Substitutions in an antibody Fv against a castor bean HMA domain

The target is an HMA domain-containing protein from Ricinus communis, with the sequence: MDKVTLHIDGMACGGCAATVQKVLSGIEGVADAQVSHQTASAEITYDASKVQPATLASAVTQAGYPAK

The starting Fv, numbered sequentially along each chain, is: VH: EVQLVESGPALVKPTQTLTLTCSFSGFSLSASGVAASWIRQPPGKALEWLALILILILIKYITYSSSLKTRLTISKDTSKSQVVLTMTNMDPVDTATYYCARGVQLNGRFFDDLDLWGRGTLVTVSS VL: QPVLTQPPSASGTPGQRVTISCSGSSSNIGLDDVSWYQQVPGTAPKLLIYGNDKRPSGVPDRFSGSKSATSASLAISGLQSEDEADYYCAADENTKKLTLVFGGGTKLTVL

Here is the predicted structure of the unmutated complex.
Amino acid sequence: MDKVTLHIDGMACGGCAATVQKVLSGIEGVADAQVSHQTASAEITYDASKVQPATLASAVTQAGYPAK
Amino acid sequence: EVQLVESGPALVKPTQTLTLTCSFSGFSLSASGVAASWIRQPPGKALEWLALILILILIKYITYSSSLKTRLTISKDTSKSQVVLTMTNMDPVDTATYYCARGVQLNGRFFDDLDLWGRGTLVTVSS
Amino acid sequence: QPVLTQPPSASGTPGQRVTISCSGSSSNIGLDDVSWYQQVPGTAPKLLIYGNDKRPSGVPDRFSGSKSATSASLAISGLQSEDEADYYCAADENTKKLTLVFGGGTKLTVL
């Protein structure tokens, strides 16, 4: 399992972070996602054969939270 | 004129596998993300959400009701503008109207608002 | 296990204001938005309220929603006979993935 940290804008509170965590945790290939609005980031454990960091960032961006 | 139409109605016997198709028309499957959900409603009873699949994201995102997930499979065929639900080992208690619905992102939330519903299709499971 | 609890029935007369409650928990309504659906008998449900208090286009402003802590409320002012329907609240169970849950539904009768 690989790990990546995404930087995520627009999370104003814990509820926004919970939404982003839900987005990431539902993607095939993601084993764990820990999202913090305080640090504007997500730490993601994933299977690189199933999903790539750019795809994870795109999903969070499509959910309304710009990520890179 | 946006529409979602479920296949059916269907009559199945106990233990058989149900396959339902949701056909969607009148909206583009391109740039904006949408989801399809399946919901059922036994006669005179509450709505029960079954499954969700994202249609327009480059990633595979699928979720199931926790109580039914071992019996459910949802898939999409974008070339036919269809979403398919398969439910195994049908039982008379599964008799219900089955709806497909479009999930959209409203208010920055992830596809949990079902803004368009099909007319529903009756599935009867009897011996 | 019912995650969202609604009264099974409610009633009012034309012109009155009625409210329908939806009780959840800190893990669903306490962390996430509530949606409401209207189902006129014999028809499919329709989205009535999203984001706790927002109306889709075409929904009259006499329908309003609110949320407090772990509960949500739908209010219908100026009650009309066509408002007779079943009403469902919905929220995310807020597990690792998006998993929707509906309340048990409230049958509103207009007397």

All structures and binding effects here are computed estimates, and none has been tested by experiment.

The first candidate is VL N94Y + K96P + L98I, and its predicted effect on affinity is detrimental. All three original residues sit in CDR-L3 and graze target K22, with VL K96 also brushing target Q21, S25 and D32. The variant cannot be placed reliably on the target. Proline restricts the backbone and might distort the loop, but no single substitution can be blamed.

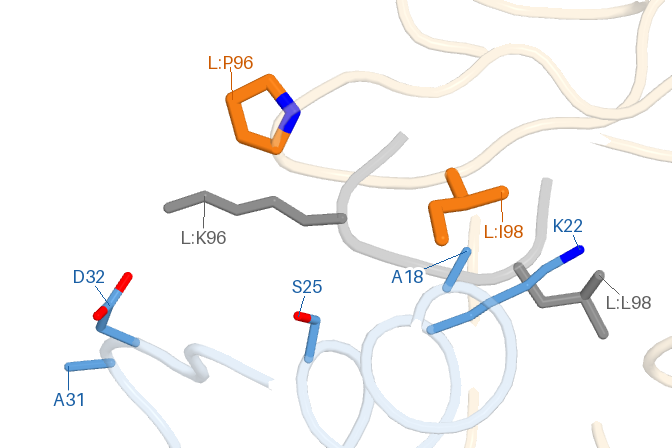
VL K96P and L98I near target K22, S25 and D32, with old side chains in gray, new ones in orange and target residues in blue. Throughout, dashed lines are the polar contacts of just the one model drawn; a bond that most other predictions lack is treated as absent in the text.

Next comes VH I59G + VL D92E + VL N94K, where the bottom line is poorer predicted binding. VH I59, in CDR-H2, rests against target I27, T55 and A59, while VL D92, in CDR-L3, forms a salt bridge with target K22. No dependable pose emerges. Glycine removes a hydrophobic side chain, glutamate lengthens the bridging acid, and lysine adds positive charge near target K22, so any of them could contribute.

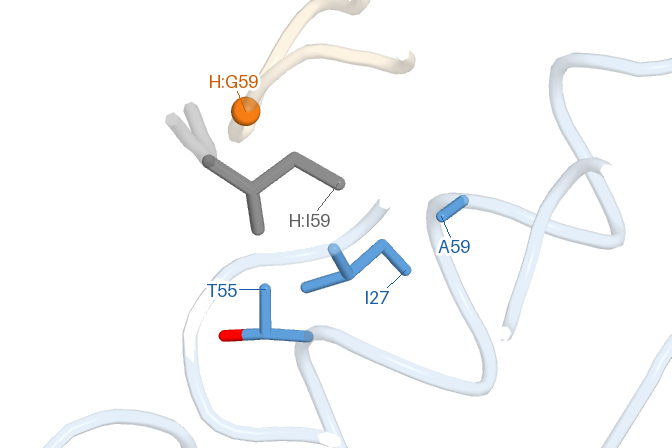
VH I59G beside target I27, T55 and A59.

The VL T95R variant is expected to bring no real gain or loss, and is not kept. In CDR-L3, threonine grazes target K22, and arginine only adds a light touch on target A18. VH L56 gains contact with target Q62, while VH K60 loses its backbone hydrogen bond to target E28 and VL K97 loses its packing against target S25. These changes may roughly cancel.

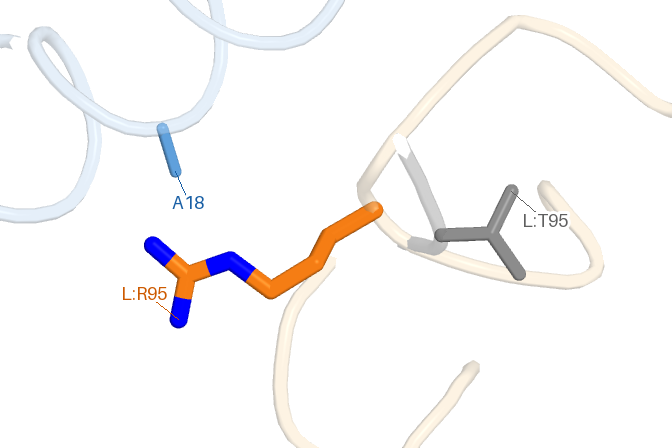
VL T95R beside target A18.

Against the best design so far, still the starting one, VH Q105R + VH R109P + VL T95R is predicted to give a poorer binder. In CDR-H3, Q105 hydrogen bonds to the backbone of target A63, and R109 has no stable target contact. The variant's placement is uncertain. Since VL T95R is neutral alone, suspicion falls on the VH pair, which replaces a hydrogen-bonding amide and constrains the loop.

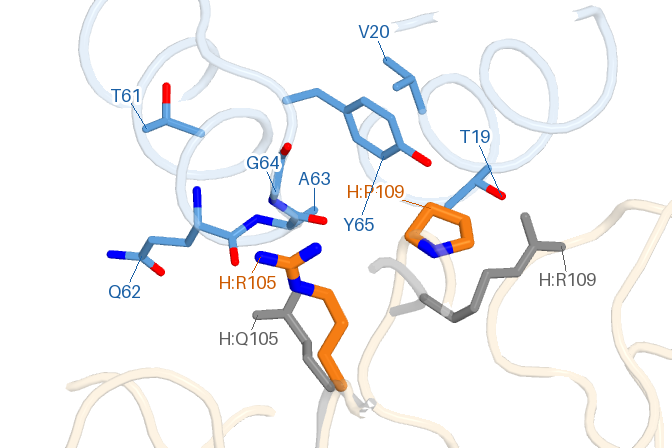
VH R109P and Q105R, laid onto the earlier pose, near target T19, Q62, A63 and Y65.

For VH I57L + VH Y61L + VL K96A, the modeled effect on affinity is detrimental. In CDR-H2, I57 leans on target Q62, and Y61 lies over target V23 and G26 while hydrogen bonding to the backbone of target K22. VL K96 makes only glancing contacts. The model finds no convincing arrangement for the variant. Leucine lacks both the ring and the hydroxyl of tyrosine, a plausible cost that this candidate does not isolate.

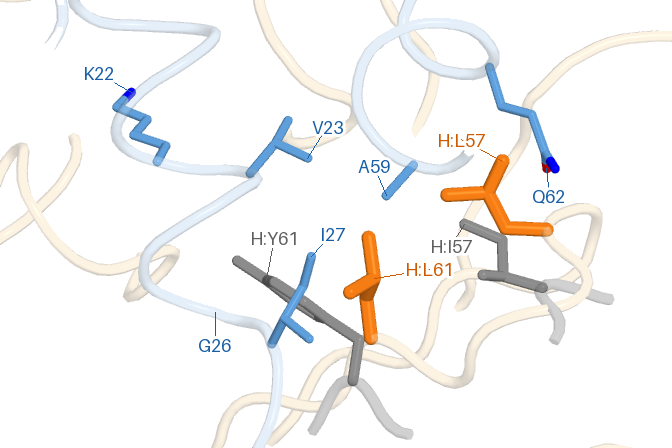
VH Y61L and I57L near target K22, V23, G26 and Q62.

The bottom line on VH K60H + VH Q105L + VL K97L is poorer predicted binding. VH K60, in CDR-H2, holds target E28 through a salt bridge, packing and a backbone hydrogen bond. VL K97, in CDR-L3, lies against target S25 and G26. Again no trustworthy pose results. Histidine is mostly uncharged and leucine cannot supply the side-chain hydrogen bonds of VH Q105, so lost polar interactions may be responsible.

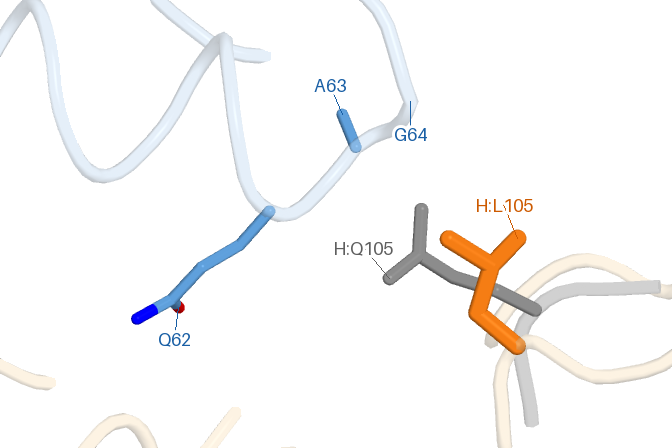
VH Q105L, laid onto the earlier pose, near target Q62, A63 and G64.

The VL T95R + K97G variant is predicted to bind better, and becomes the best design so far. VL R95 makes no lasting contact, and G97 only skims target K22, S25 and G26. Elsewhere, VH D112 gains a salt bridge to target K22, and VL K96 settles against target S25. Because T95R alone is neutral, K97G makes the difference, at least alongside that arginine. Glycine may let the loop fit more comfortably against the target helix.

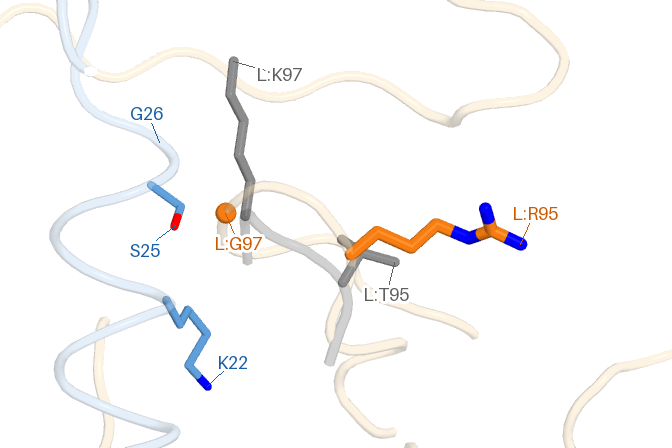
VL K97G and T95R near target K22, S25 and G26.

Against this new best design, VH F110R is predicted to give a much poorer binder. The CDR-H3 phenylalanine covers target V23 and A63, a nonpolar patch spanning two helices. With arginine, the Fv has no reliable placement. The likely cost in this background is trading an aromatic cover for a positive charge close to target K22.

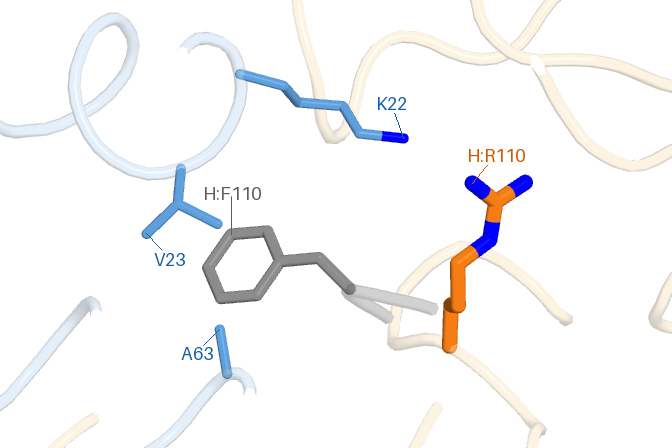
VH F110R, laid onto the earlier pose, near target K22, V23 and A63.

The computed effect of VH I57V + F110R on affinity is strongly detrimental. By now VH I57 only brushes target Q62, while F110 covers target V23 and A63. The pose is again unresolved, so shortening residue 57 does not appear to make up for losing the ring.

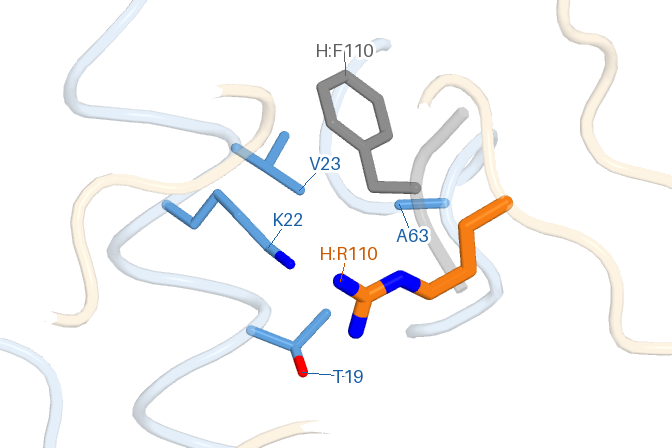
VH F110R, laid onto the earlier pose, near target T19, K22, V23 and A63.

For VH I57V alone, the bottom line is poorer predicted binding. Valine, one carbon smaller, grazes target Q62 just as isoleucine does, and VH Y61 gains packing against target K22. These contacts do not explain the decline.

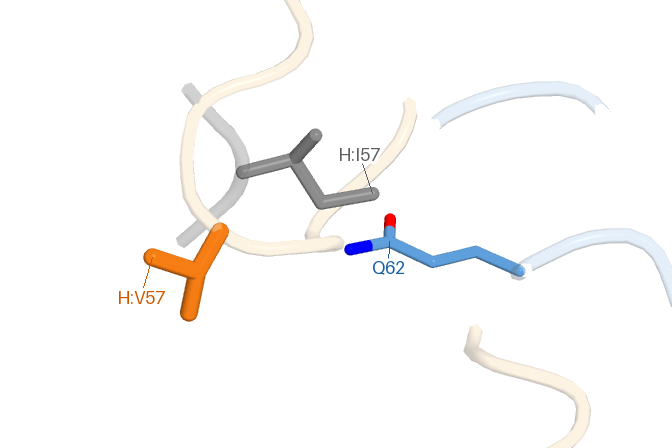
VH I57V beside target Q62.

The VH I57V + VH F110R + VL L98F variant is predicted to bind better, and all three substitutions are carried forward. The pose shifts. VL L98 lies against target K22, whereas F98 reaches both K22 and V23. VH V57 now presses against target Q62 and makes a backbone hydrogen bond with it. VH R110 gives up the nonpolar patch and sits near the like charge of target K22. VH L56, Y61 and Q105 gain contacts with target Q62, K22 and Y65 respectively, while VH K60 lets go of target E28.

The two VH substitutions fare badly without VL L98F, so that substitution turns the result around in this background. Its ring may replace the lost cover on target V23 and support the new pose. Nothing here shows that the arginine itself helps.

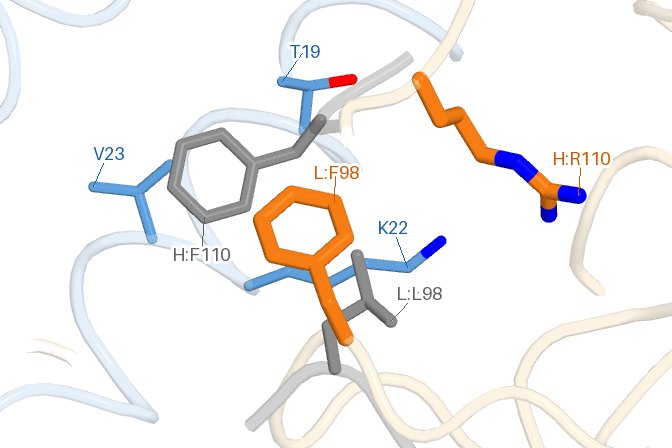
VH F110R and VL L98F near target T19, K22 and V23, with the old binder laid onto the new pose.

Compared with that design, VH Y61F is predicted to give a much poorer binder. Tyrosine hydrogen bonds to the backbone of target K22 and lies across target K22, V23 and G26. Phenylalanine keeps only the V23 contact, and VL R95 also loses target A18. Since only a hydroxyl is removed, its hydrogen bond probably holds the ring in place against the helix.

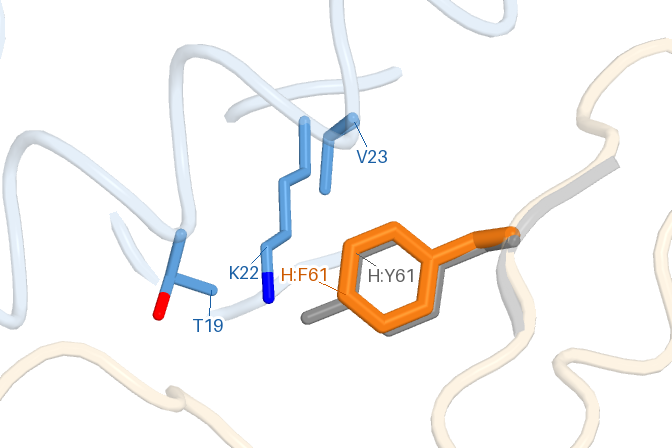
VH Y61F near target T19, K22 and V23, with the old binder laid onto the new pose.

The expected effect of VL R95T + G97E + F98I on affinity is strongly detrimental. VL R95 rests on target A18, whereas threonine merely grazes target K22. Glutamate, like glycine, only brushes target K22, and isoleucine keeps K22 but loses target V23. The shorter reach at positions 95 and 98 could explain the loss, though the glutamate may share the blame.

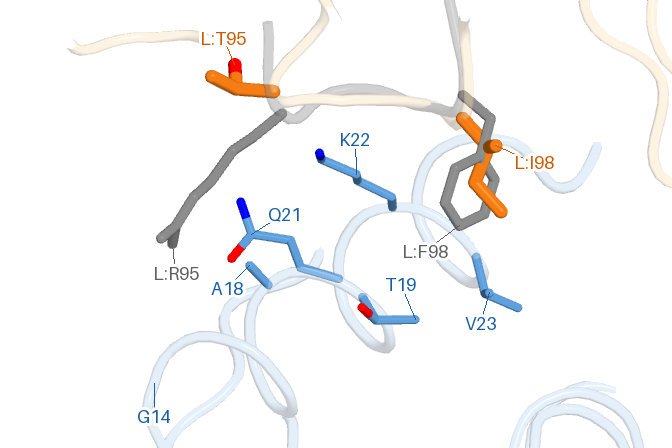
VL F98I and R95T near target A18, Q21, K22 and V23.

The bottom line on VH I59V is improved predicted binding, making it the best design so far. Valine keeps the contacts with target I27 and A59 but gives up target T55. The contacts offer no clear reason for the gain, although a smaller branched side chain may fit this nonpolar spot more easily.

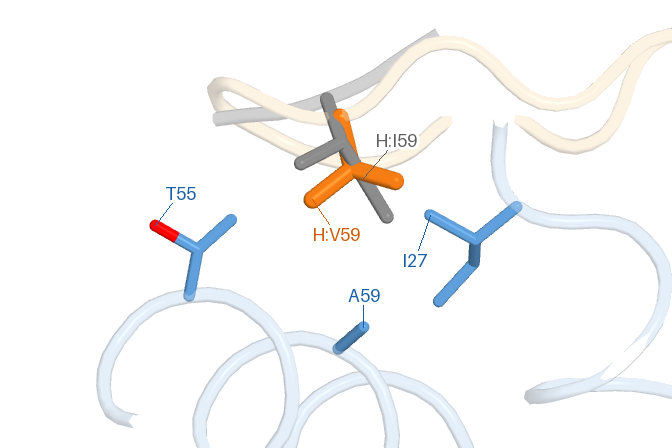
VH I59V beside target I27, T55 and A59.

The VL G97D variant is predicted to bind far worse, and is dropped. Like glycine, aspartate only skims target K22, forming no salt bridge. Meanwhile VL D92 loses its packing against target K22, and VL R95 loses target Q21. A side chain here may disturb the loop, which would also fit the poorer results with lysine, leucine and glutamate, although the last two come with other substitutions.

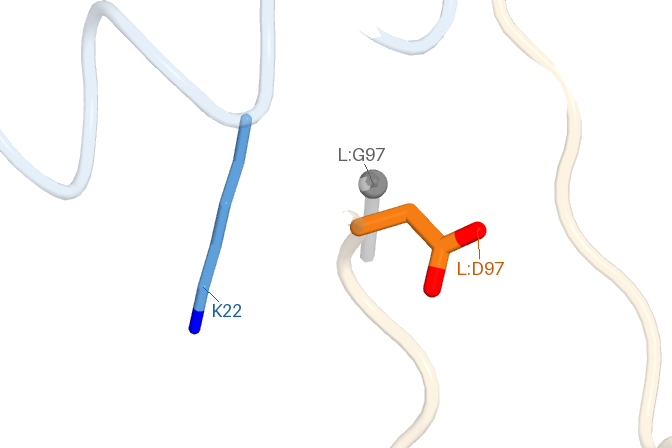
VL G97D beside target K22.

The best design overall carries VH I57V + I59V + F110R and VL T95R + K97G + L98F. It is predicted to bind far better than the start, with moderate confidence in the modeled interface. Its sequence is: VH: EVQLVESGPALVKPTQTLTLTCSFSGFSLSASGVAASWIRQPPGKALEWLALILILVLVKYITYSSSLKTRLTISKDTSKSQVVLTMTNMDPVDTATYYCARGVQLNGRRFDDLDLWGRGTLVTVSS VL: QPVLTQPPSASGTPGQRVTISCSGSSSNIGLDDVSWYQQVPGTAPKLLIYGNDKRPSGVPDRFSGSKSATSASLAISGLQSEDEADYYCAADENRKGFTLVFGGGTKLTVL

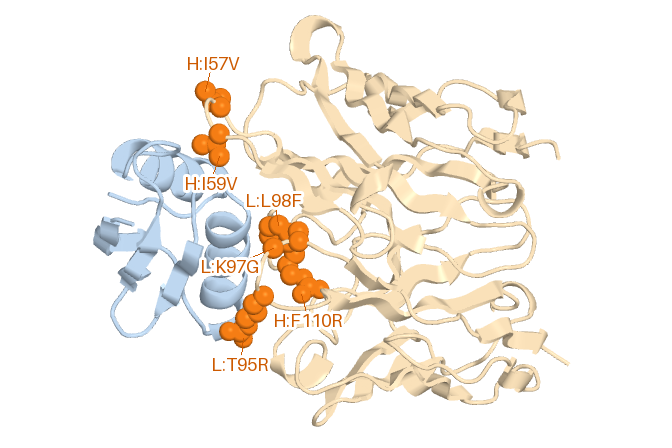
The final complex, with the target in pale blue, the binder in pale orange and side chains that differ from the start as orange spheres.

The predictions favor a binder that surrounds target K22 and covers the neighboring V23. Acidic side chains at VL D32 and D92 pair with the lysine's charge, and VH 61 needs tyrosine to hydrogen bond to its backbone. Aromatic rings at VH Y61, VH F111 and VL F98 cover target V23, with F111 also reaching target A63. A small branched hydrophobe at VH 59 suits target I27 and A59. Around the edge, VH S32, L56 and V57 meet target Q62, VH Q105 hydrogen bonds to target Y65, and VL R95 lies along target A18 and Q21.

The models argue against removing the hydroxyl of VH Y61, replacing glycine at VL 97 with an acid merely because a target lysine is near, or taking an aromatic ring off target V23 without supplying another. They also favor judging substitutions in context, since two that lower predicted affinity alone belong to an improved design once VL F98 accompanies them.